# Substitutions in a minibinder against the molybdopterin synthase sulfur carrier subunit

Target, the sulfur carrier subunit from Gammaproteobacteria: MIKVLFFAQTRELVGVDSVTVETDQITAEVLRQQLCGKGEQWAQALQSGKLLVAVNQDMVKMDTVLKSGDEVAFFPPVTGG

Starting binder, 71 residues: SPESEAEAEAVRQRLLARLEEKMAEKRARIEELRAEGAGAEEEIAELERDIEGQEILFAALIEMEVDKIFQ

Here is the predicted structure of the unmutated complex.
Amino acid sequence: MIKVLFFAQTRELVGVDSVTVETDQITAEVLRQQLCGKGEQWAQALQSGKLLVAVNQDMVKMDTVLKSGDEVAFFPPVTGG
Amino acid sequence: SPESEAEAEAVRQRLLARLEEKMAEKRARIEELRAEGAGAEEEIAELERDIEGQEILFAALIEMEVDKIFQ
């Protein structure tokens, strides 16, 4: 189980603070793409480009491989509050 | 309540201390890489971006944890 957190503009667009995803052995980029498939607001919120990702409170690259028990956060690099 | 305010301040201070720890580690690594010279510019740039991201992440984590206390 992987817990995904959303903050700021990303949280506002998807409408939830977090989701739980039952997967492992995928990259953060693949996870981002799967979440984009949940709907138009998800795809808008999680567009690639300058989206940041963290795993277990450390900044990582999108090609980082995730494992069960990880806590992942997707967020924009600058937010207007 | 005074108890919730104290709990929120304790959480804030704990997360800020953790943030400072991570930032200090990254800055120390940057200093090591600068002493090595050529071949490290990409790693330094990556660490600098991580520092900025780490600050944004922890500000959001603090807000989220404090909000839970006052629910």

The starting site had a hydrophobic patch (target F7, A54, F75 and P77) and a more polar stretch (target Q57, D58, M59 and K61). The binder's second helix lay across both, while its first helix reached target Q57 and D58.

All structures and outcomes here were computed, not measured. Each mutant was made from the template, meaning the best design so far. Residues belong to the binder unless marked as the target's.

## 1. R18→S, G53→L, I56→V, A60→E

In helix 1, R18 hydrogen-bonded to target Q57. In helix 2, G53 grazed target L52, M59 and F75, I56 lay against target F75 and P77, and A60 met target F7.

The mutant was predicted to underperform the template by a wide margin. It could not be placed reliably on the target. A carboxylate beside an aromatic ring, or leucine crowding the glycine's space, may have been responsible.

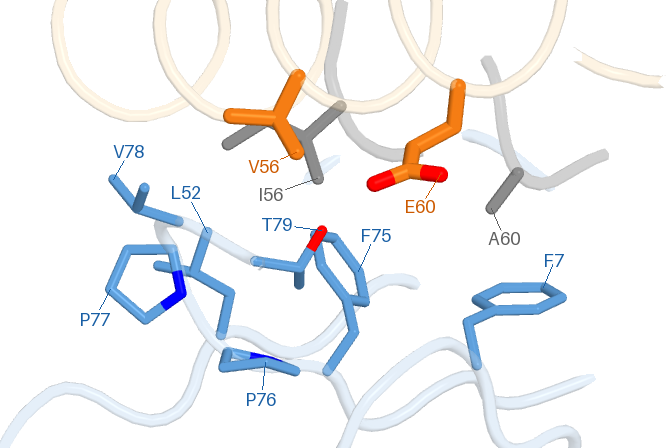
I56→V and A60→E overlaid on the template's pose near target F7, F75 and P77, with old side chains gray, new ones orange and target residues blue. Dashes in these pictures mark polar contacts in a single prediction; some don't hold up in repeat predictions, and the text doesn't count them.

## 2. D50→F, Q54→R, F58→N, M64→T

D50 and Q54 rested on target M59, and Q54 hydrogen-bonded to the backbone of target Q57 and M59. F58 touched target Q57, and M64, just past helix 2, touched target F7.

Under these substitutions, predicted affinity fell sharply. No dependable pose emerged, and with every substitution at a contact, the cause could not be isolated.

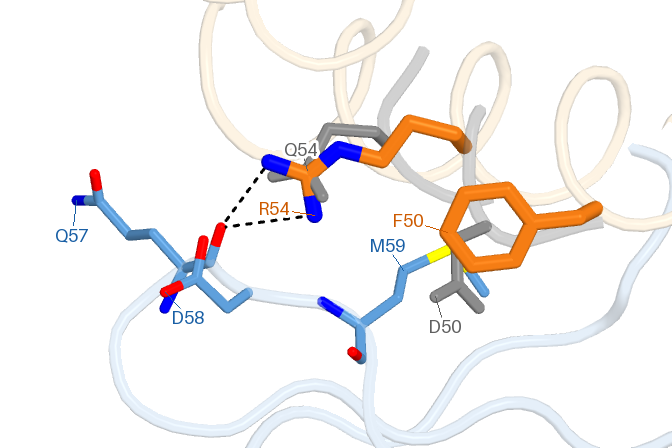
Q54→R and D50→F with target Q57, D58 and M59.

## 3. L15→K, A60→L, D67→E

A60 sat on target F7. L15 in helix 1 and D67 in the C-terminal tail had no lasting contacts.

This mutant was modelled as a better binder than the template and replaced it. L60 reached both target F7 and F75, K15 lay against target Q57 and formed a salt bridge with target E71, and E67 paired with target R11. Helix 1 gained packing on target Q57 and D58, while L57 and L61 lost some contacts. Fuller coverage of the aromatic patch and the new charge pairs could both have helped.

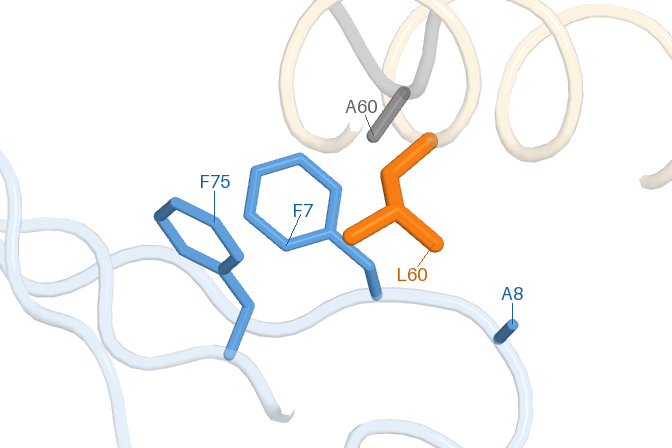
A60→L with target F7, A8 and F75.

## 4. R18→N, F58→Y, F70→V

R18 now touched target Q57 and hydrogen-bonded to the backbone of target N56. F58 and F70 had no regular partners.

Predicted affinity was essentially unaltered, and the template was kept. N18 hydrogen-bonded to target Q57, M64 picked up target D17, and Y58 and V70 stayed unengaged. One polar contact seemed able to stand in for another at position 18.

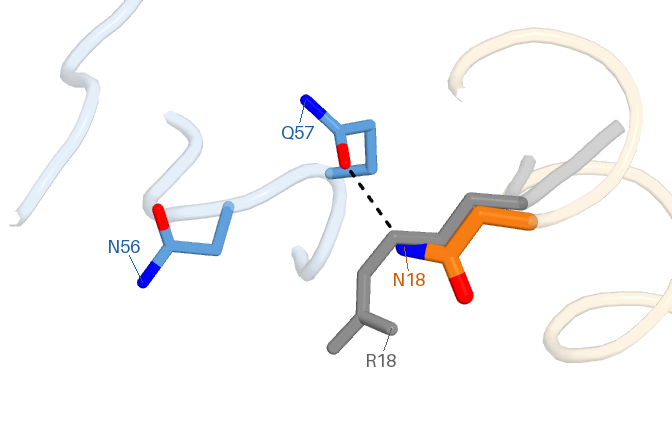
R18→N with target N56 and Q57.

## 5. R18→Q, L60→V, E67→Y, Q71→W

R18 contacted target N56 and Q57, L60 covered target F7 and F75, and E67 paired with target R11. Q71 was free.

In the prediction, this set fell far short of the template. Its pose was uncertain. The shorter valine may have covered the aromatic patch poorly, and tyrosine could not have kept the salt bridge.

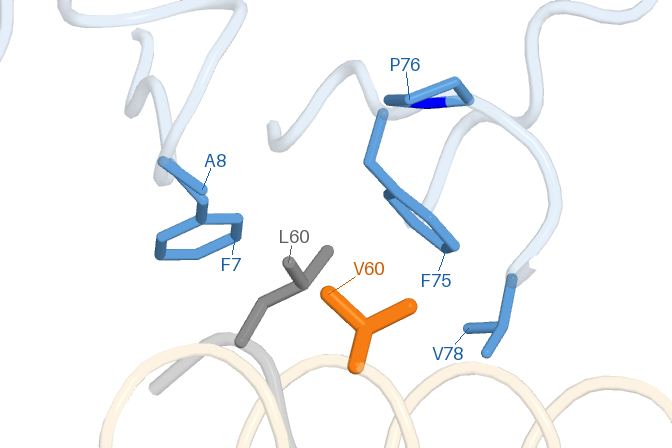
L60→V with target F7, A8 and F75.

## 6. L19→V, E52→T, L61→Y, M64→F

L19 touched target Q57, L61 and M64 lay on target F7, and E52 had no lasting contact.

Computed affinity went down steeply. The binder shifted: Y61 met target L5, F7 and Q57 and hydrogen-bonded to target E71, V19 moved to target D58, and F64 only brushed target R11. K15 lost its packing and its salt bridge to target E71, so the tyrosine may have gained its contacts by displacing helix 1.

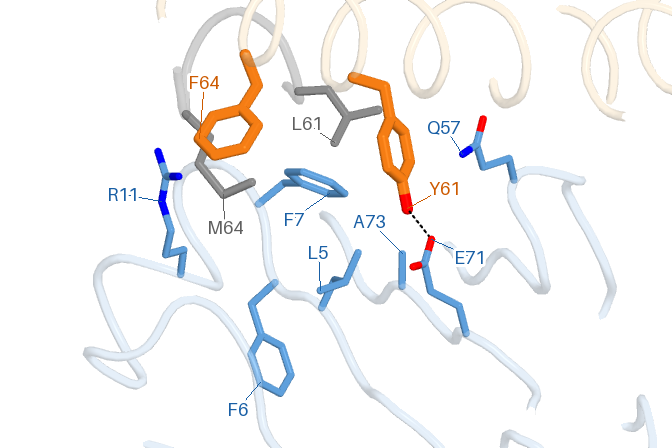
L61→Y and M64→F with target L5, F7, R11, Q57 and E71.

## 7. E52→A, I56→E, L61→E, E63→M

I56 lay against target F75, P77, V78 and T79, and L61 against target F7. E52 and E63 were unengaged.

The mutant was predicted to be a far worse binder than the template. No reliable pose was found. Placing glutamates against largely nonpolar surface probably carried a heavy desolvation cost.

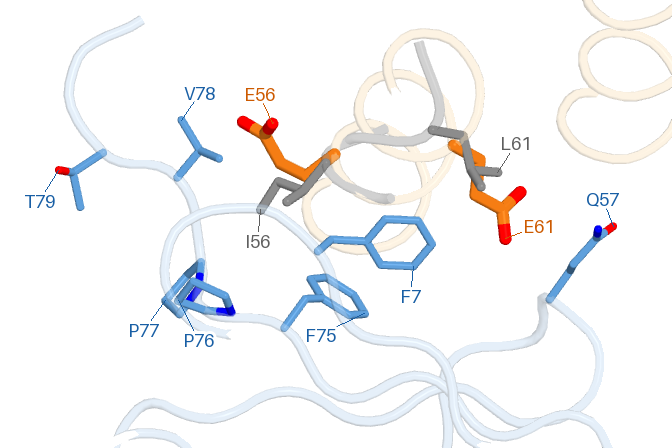
I56→E and L61→E with target F7, F75, P77 and V78.

## 8. E48→Q, Q54→L, F70→V

Q54 rested on target M59 and hydrogen-bonded to target D58 and the backbone of target Q57. E48 and F70 had no regular partners.

Modelled affinity was about unchanged, and the template stayed. L54 packed against target D58 and M59, while Q48 and V70 remained free. Nonpolar packing apparently made up for the lost hydrogen bonds.

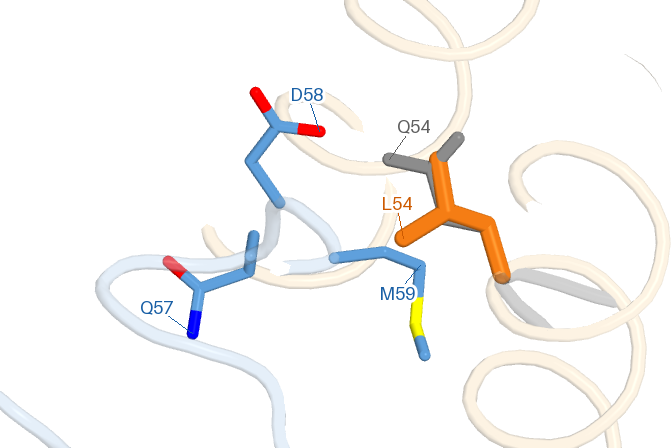
Q54→L with target Q57, D58 and M59.

## 9. Q54→L, I62→R, E65→P, F70→V

Q54 again contacted target Q57, D58 and M59. I62, late in helix 2, and the tail residues E65 and F70 had no lasting contacts.

This set outperformed the template in the prediction and was carried forward. L54 packed as in mutant 8, but V70 now settled on target K3, L5, D17 and S18. The Q71 backbone hydrogen-bonded to target K3, and E67 lost its salt bridge.

Since L54 and V70 had brought no gain in mutant 8, R62 or P65 probably contributed, though neither engaged the target. Proline restricts the backbone and may have steered the tail onto the target's strands.

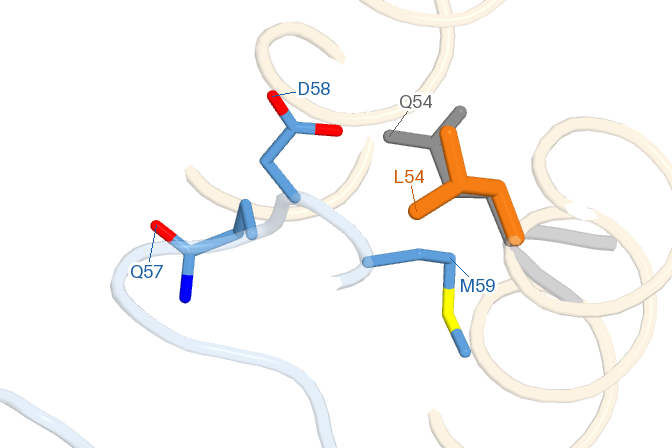
Q54→L in this mutant, with target Q57, D58 and M59.

## 10. L19→M, L57→Y

L19 touched target Q57, and L57 in helix 2 lay on target F7 and F75.

Under this pair, predicted affinity went up, and the mutant became the template. M19 kept the same partner, while Y57 covered target A54 and A73 as well as both phenylalanines. The ring likely filled the hydrophobic patch better, although a contribution from M19 could not be excluded.

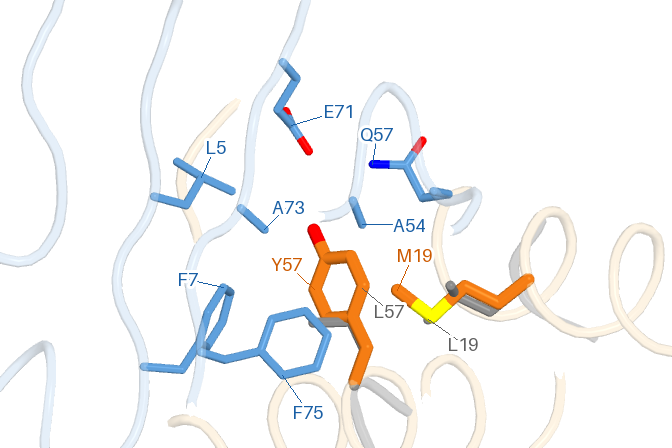
L57→Y and L19→M with target F7, A54, Q57, A73 and F75.

## 11. K15→E, L54→Y

K15 touched target Q57 and paired with target E71. L54 lay against target D58 and M59.

The mutant was modelled as a much poorer binder than the template, and had no trustworthy pose. E15 would be expected to repel target E71, and tyrosine may have been too bulky at position 54.

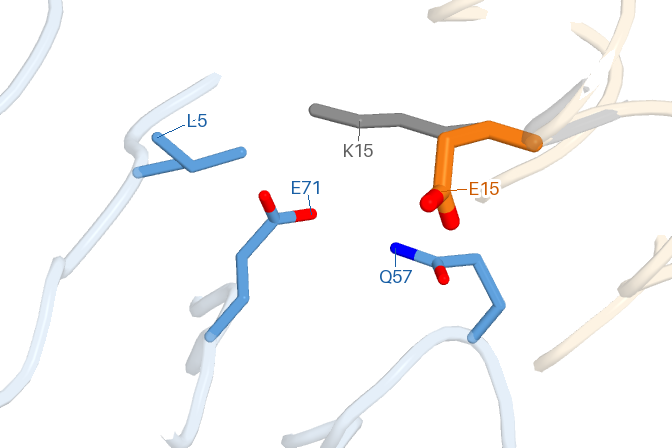
K15→E overlaid on the template's pose, with target L5, Q57 and E71.

## 12. K15→R, E46→K

K15 formed a salt bridge with target E71, and E46 in helix 2 formed one with target K61.

Computed affinity was effectively unaltered, so the template remained. R15 preserved the lysine's contacts, though close to the like charge of target K3. K46 had no steady partner, suggesting that the bridge to target K61 was dispensable.

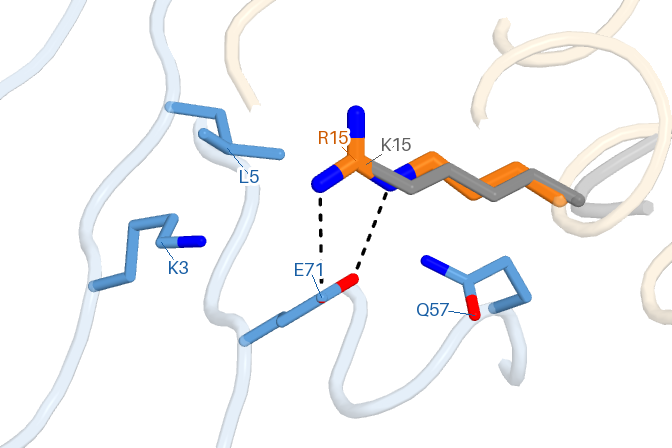
K15→R with target K3, Q57 and E71.

## 13. K26→R, E46→Y, K68→L

Each old residue made a salt bridge: K26 in helix 1 with target D58, E46 with target K61, and K68 in the tail with target D17.

The set was predicted to underperform the template. R26 kept its bridge and added a hydrogen bond to the backbone of target M59, and Y46 leaned on target K61. L68 only grazed target R11 and D17, and V70 lost target S18. As mutant 12 had tolerated losing the bridge at 46, a loosened tail seemed the likelier cause.

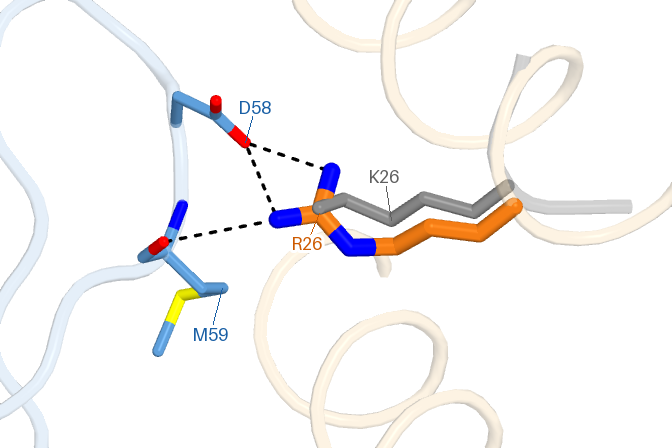
K26→R with target D58 and M59.

## 14. R18→Y, Y57→F, M64→Q, Q71→E

R18 touched target Q57, Y57 covered target F7, A54, A73 and F75, and M64 met target F7. The Q71 backbone hydrogen-bonded to target K3.

With these substitutions, modelled affinity went down. Y18, F57 and Q64 retained their partners, but E71 let go and V70 lost target K3, L5 and S18. Release of the tail was a plausible cause, though the missing hydroxyl at 57 may also have mattered.

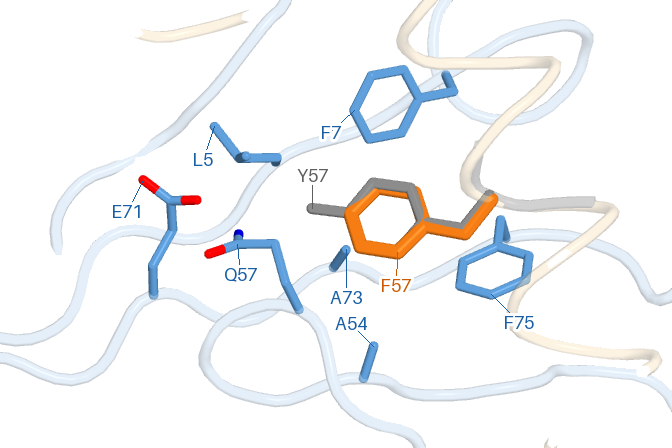
Y57→F with target F7, A54, Q57, A73 and F75.

## 15. K15→L, R18→K, Y57→L

K15 and R18 touched target Q57, K15 also paired with target E71, and Y57 occupied the hydrophobic patch.

This mutant was expected to bind far less well than the template. L15 and K18 still met target Q57, but the salt bridge was gone, L57 did not reach target A54, and V70 lost target K3. Removing the charge pair and the ring together probably explained the drop.

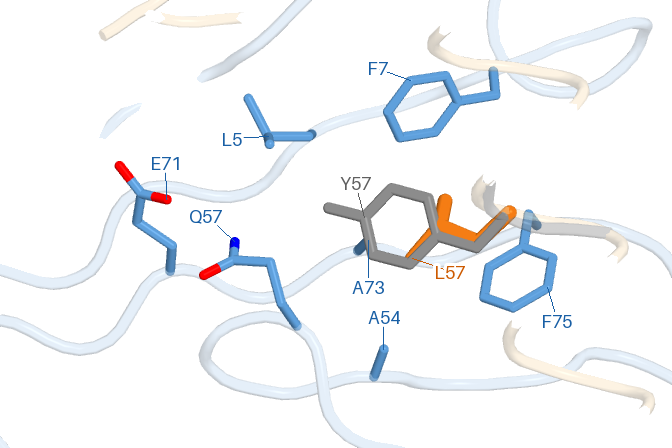
Y57→L with target F7, A54, A73 and F75.

## 16. R18→Y, L54→D, K68→H

R18 touched target Q57, L54 lay on target D58 and M59, and K68 paired with target D17.

Predicted affinity was severely compromised. Y18 gained a hydrogen bond to target D58, but D54 hardly reached the target, and H68 touched target D17 without a salt bridge. K22 and K26 lost target D58, and D50 lost target M59. An aspartate near the acidic target D58 may have disrupted that whole stretch.

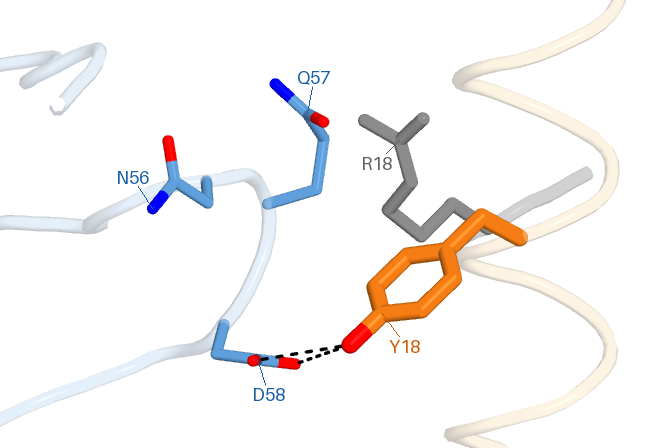
R18→Y with target N56, Q57 and D58.

## 17. E46→R, I56→R, L60→K

E46 paired with target K61. I56 covered target F75, P77 and T79, and L60 covered target F7, F75 and T79.

The mutant's computed standing was far below the template's. R46 was unengaged, R56 met target F75 and V78 and hydrogen-bonded to the backbone of target P76, and K60 kept only target F7. Y57 lost target F75, and M64 lost target F7. Positive charges appeared to suit this patch as poorly as negative ones.

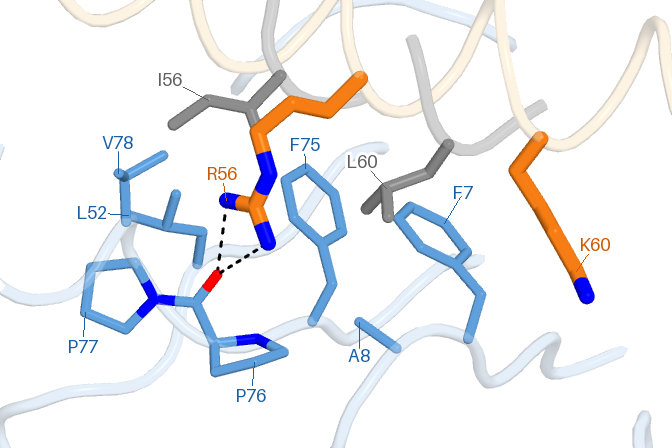
I56→R and L60→K with target F7, F75, P76 and V78.

## The final design and what the target favors

Mutant 10 was the best design, with far better predicted binding than the start. It carried L15→K, L19→M, Q54→L, L57→Y, A60→L, I62→R, E65→P, D67→E and F70→V.

Final binder: SPESEAEAEAVRQRKLARMEEKMAEKRARIEELRAEGAGAEEEIAELERDIEGLEIYFALLREMPVEKIVQ

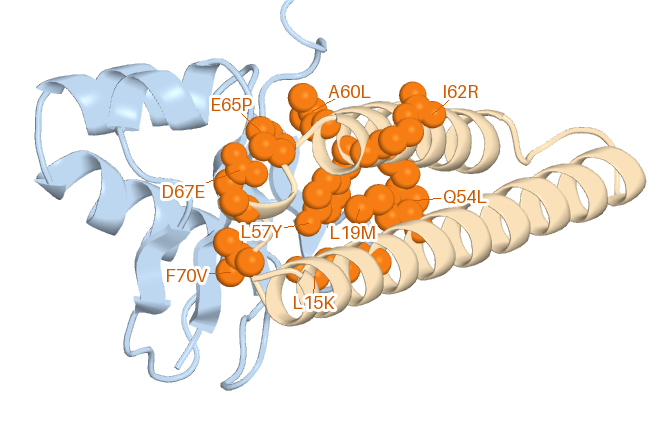
The final complex, with the target pale blue, the binder pale orange and side chains that differ from the start as orange spheres.

Because substitutions always came in groups, preferences at single positions remained inferences. The predictions favored a hydrophobic face on helix 2 over target F7 and F75, with isoleucine at 56, tyrosine at 57 and leucine at 60, flanked by M64. At 54, either leucine or glutamine suited target D58 and M59.

Around that core, they favored positive side chains facing the target's acids: lysine or arginine at 15 for target E71, K26 for target D58 and K68 for target D17. R18 and M19 covered target Q57. They also favored a tail, perhaps guided by P65, that laid V70 on target K3, L5 and S18. The salt bridge at 46 seemed optional.

The predictions disfavored mutants that put a charge at 56 or 60, placed a charged or aromatic residue at 54, removed the positive charge at 15, or loosened the tail from the target.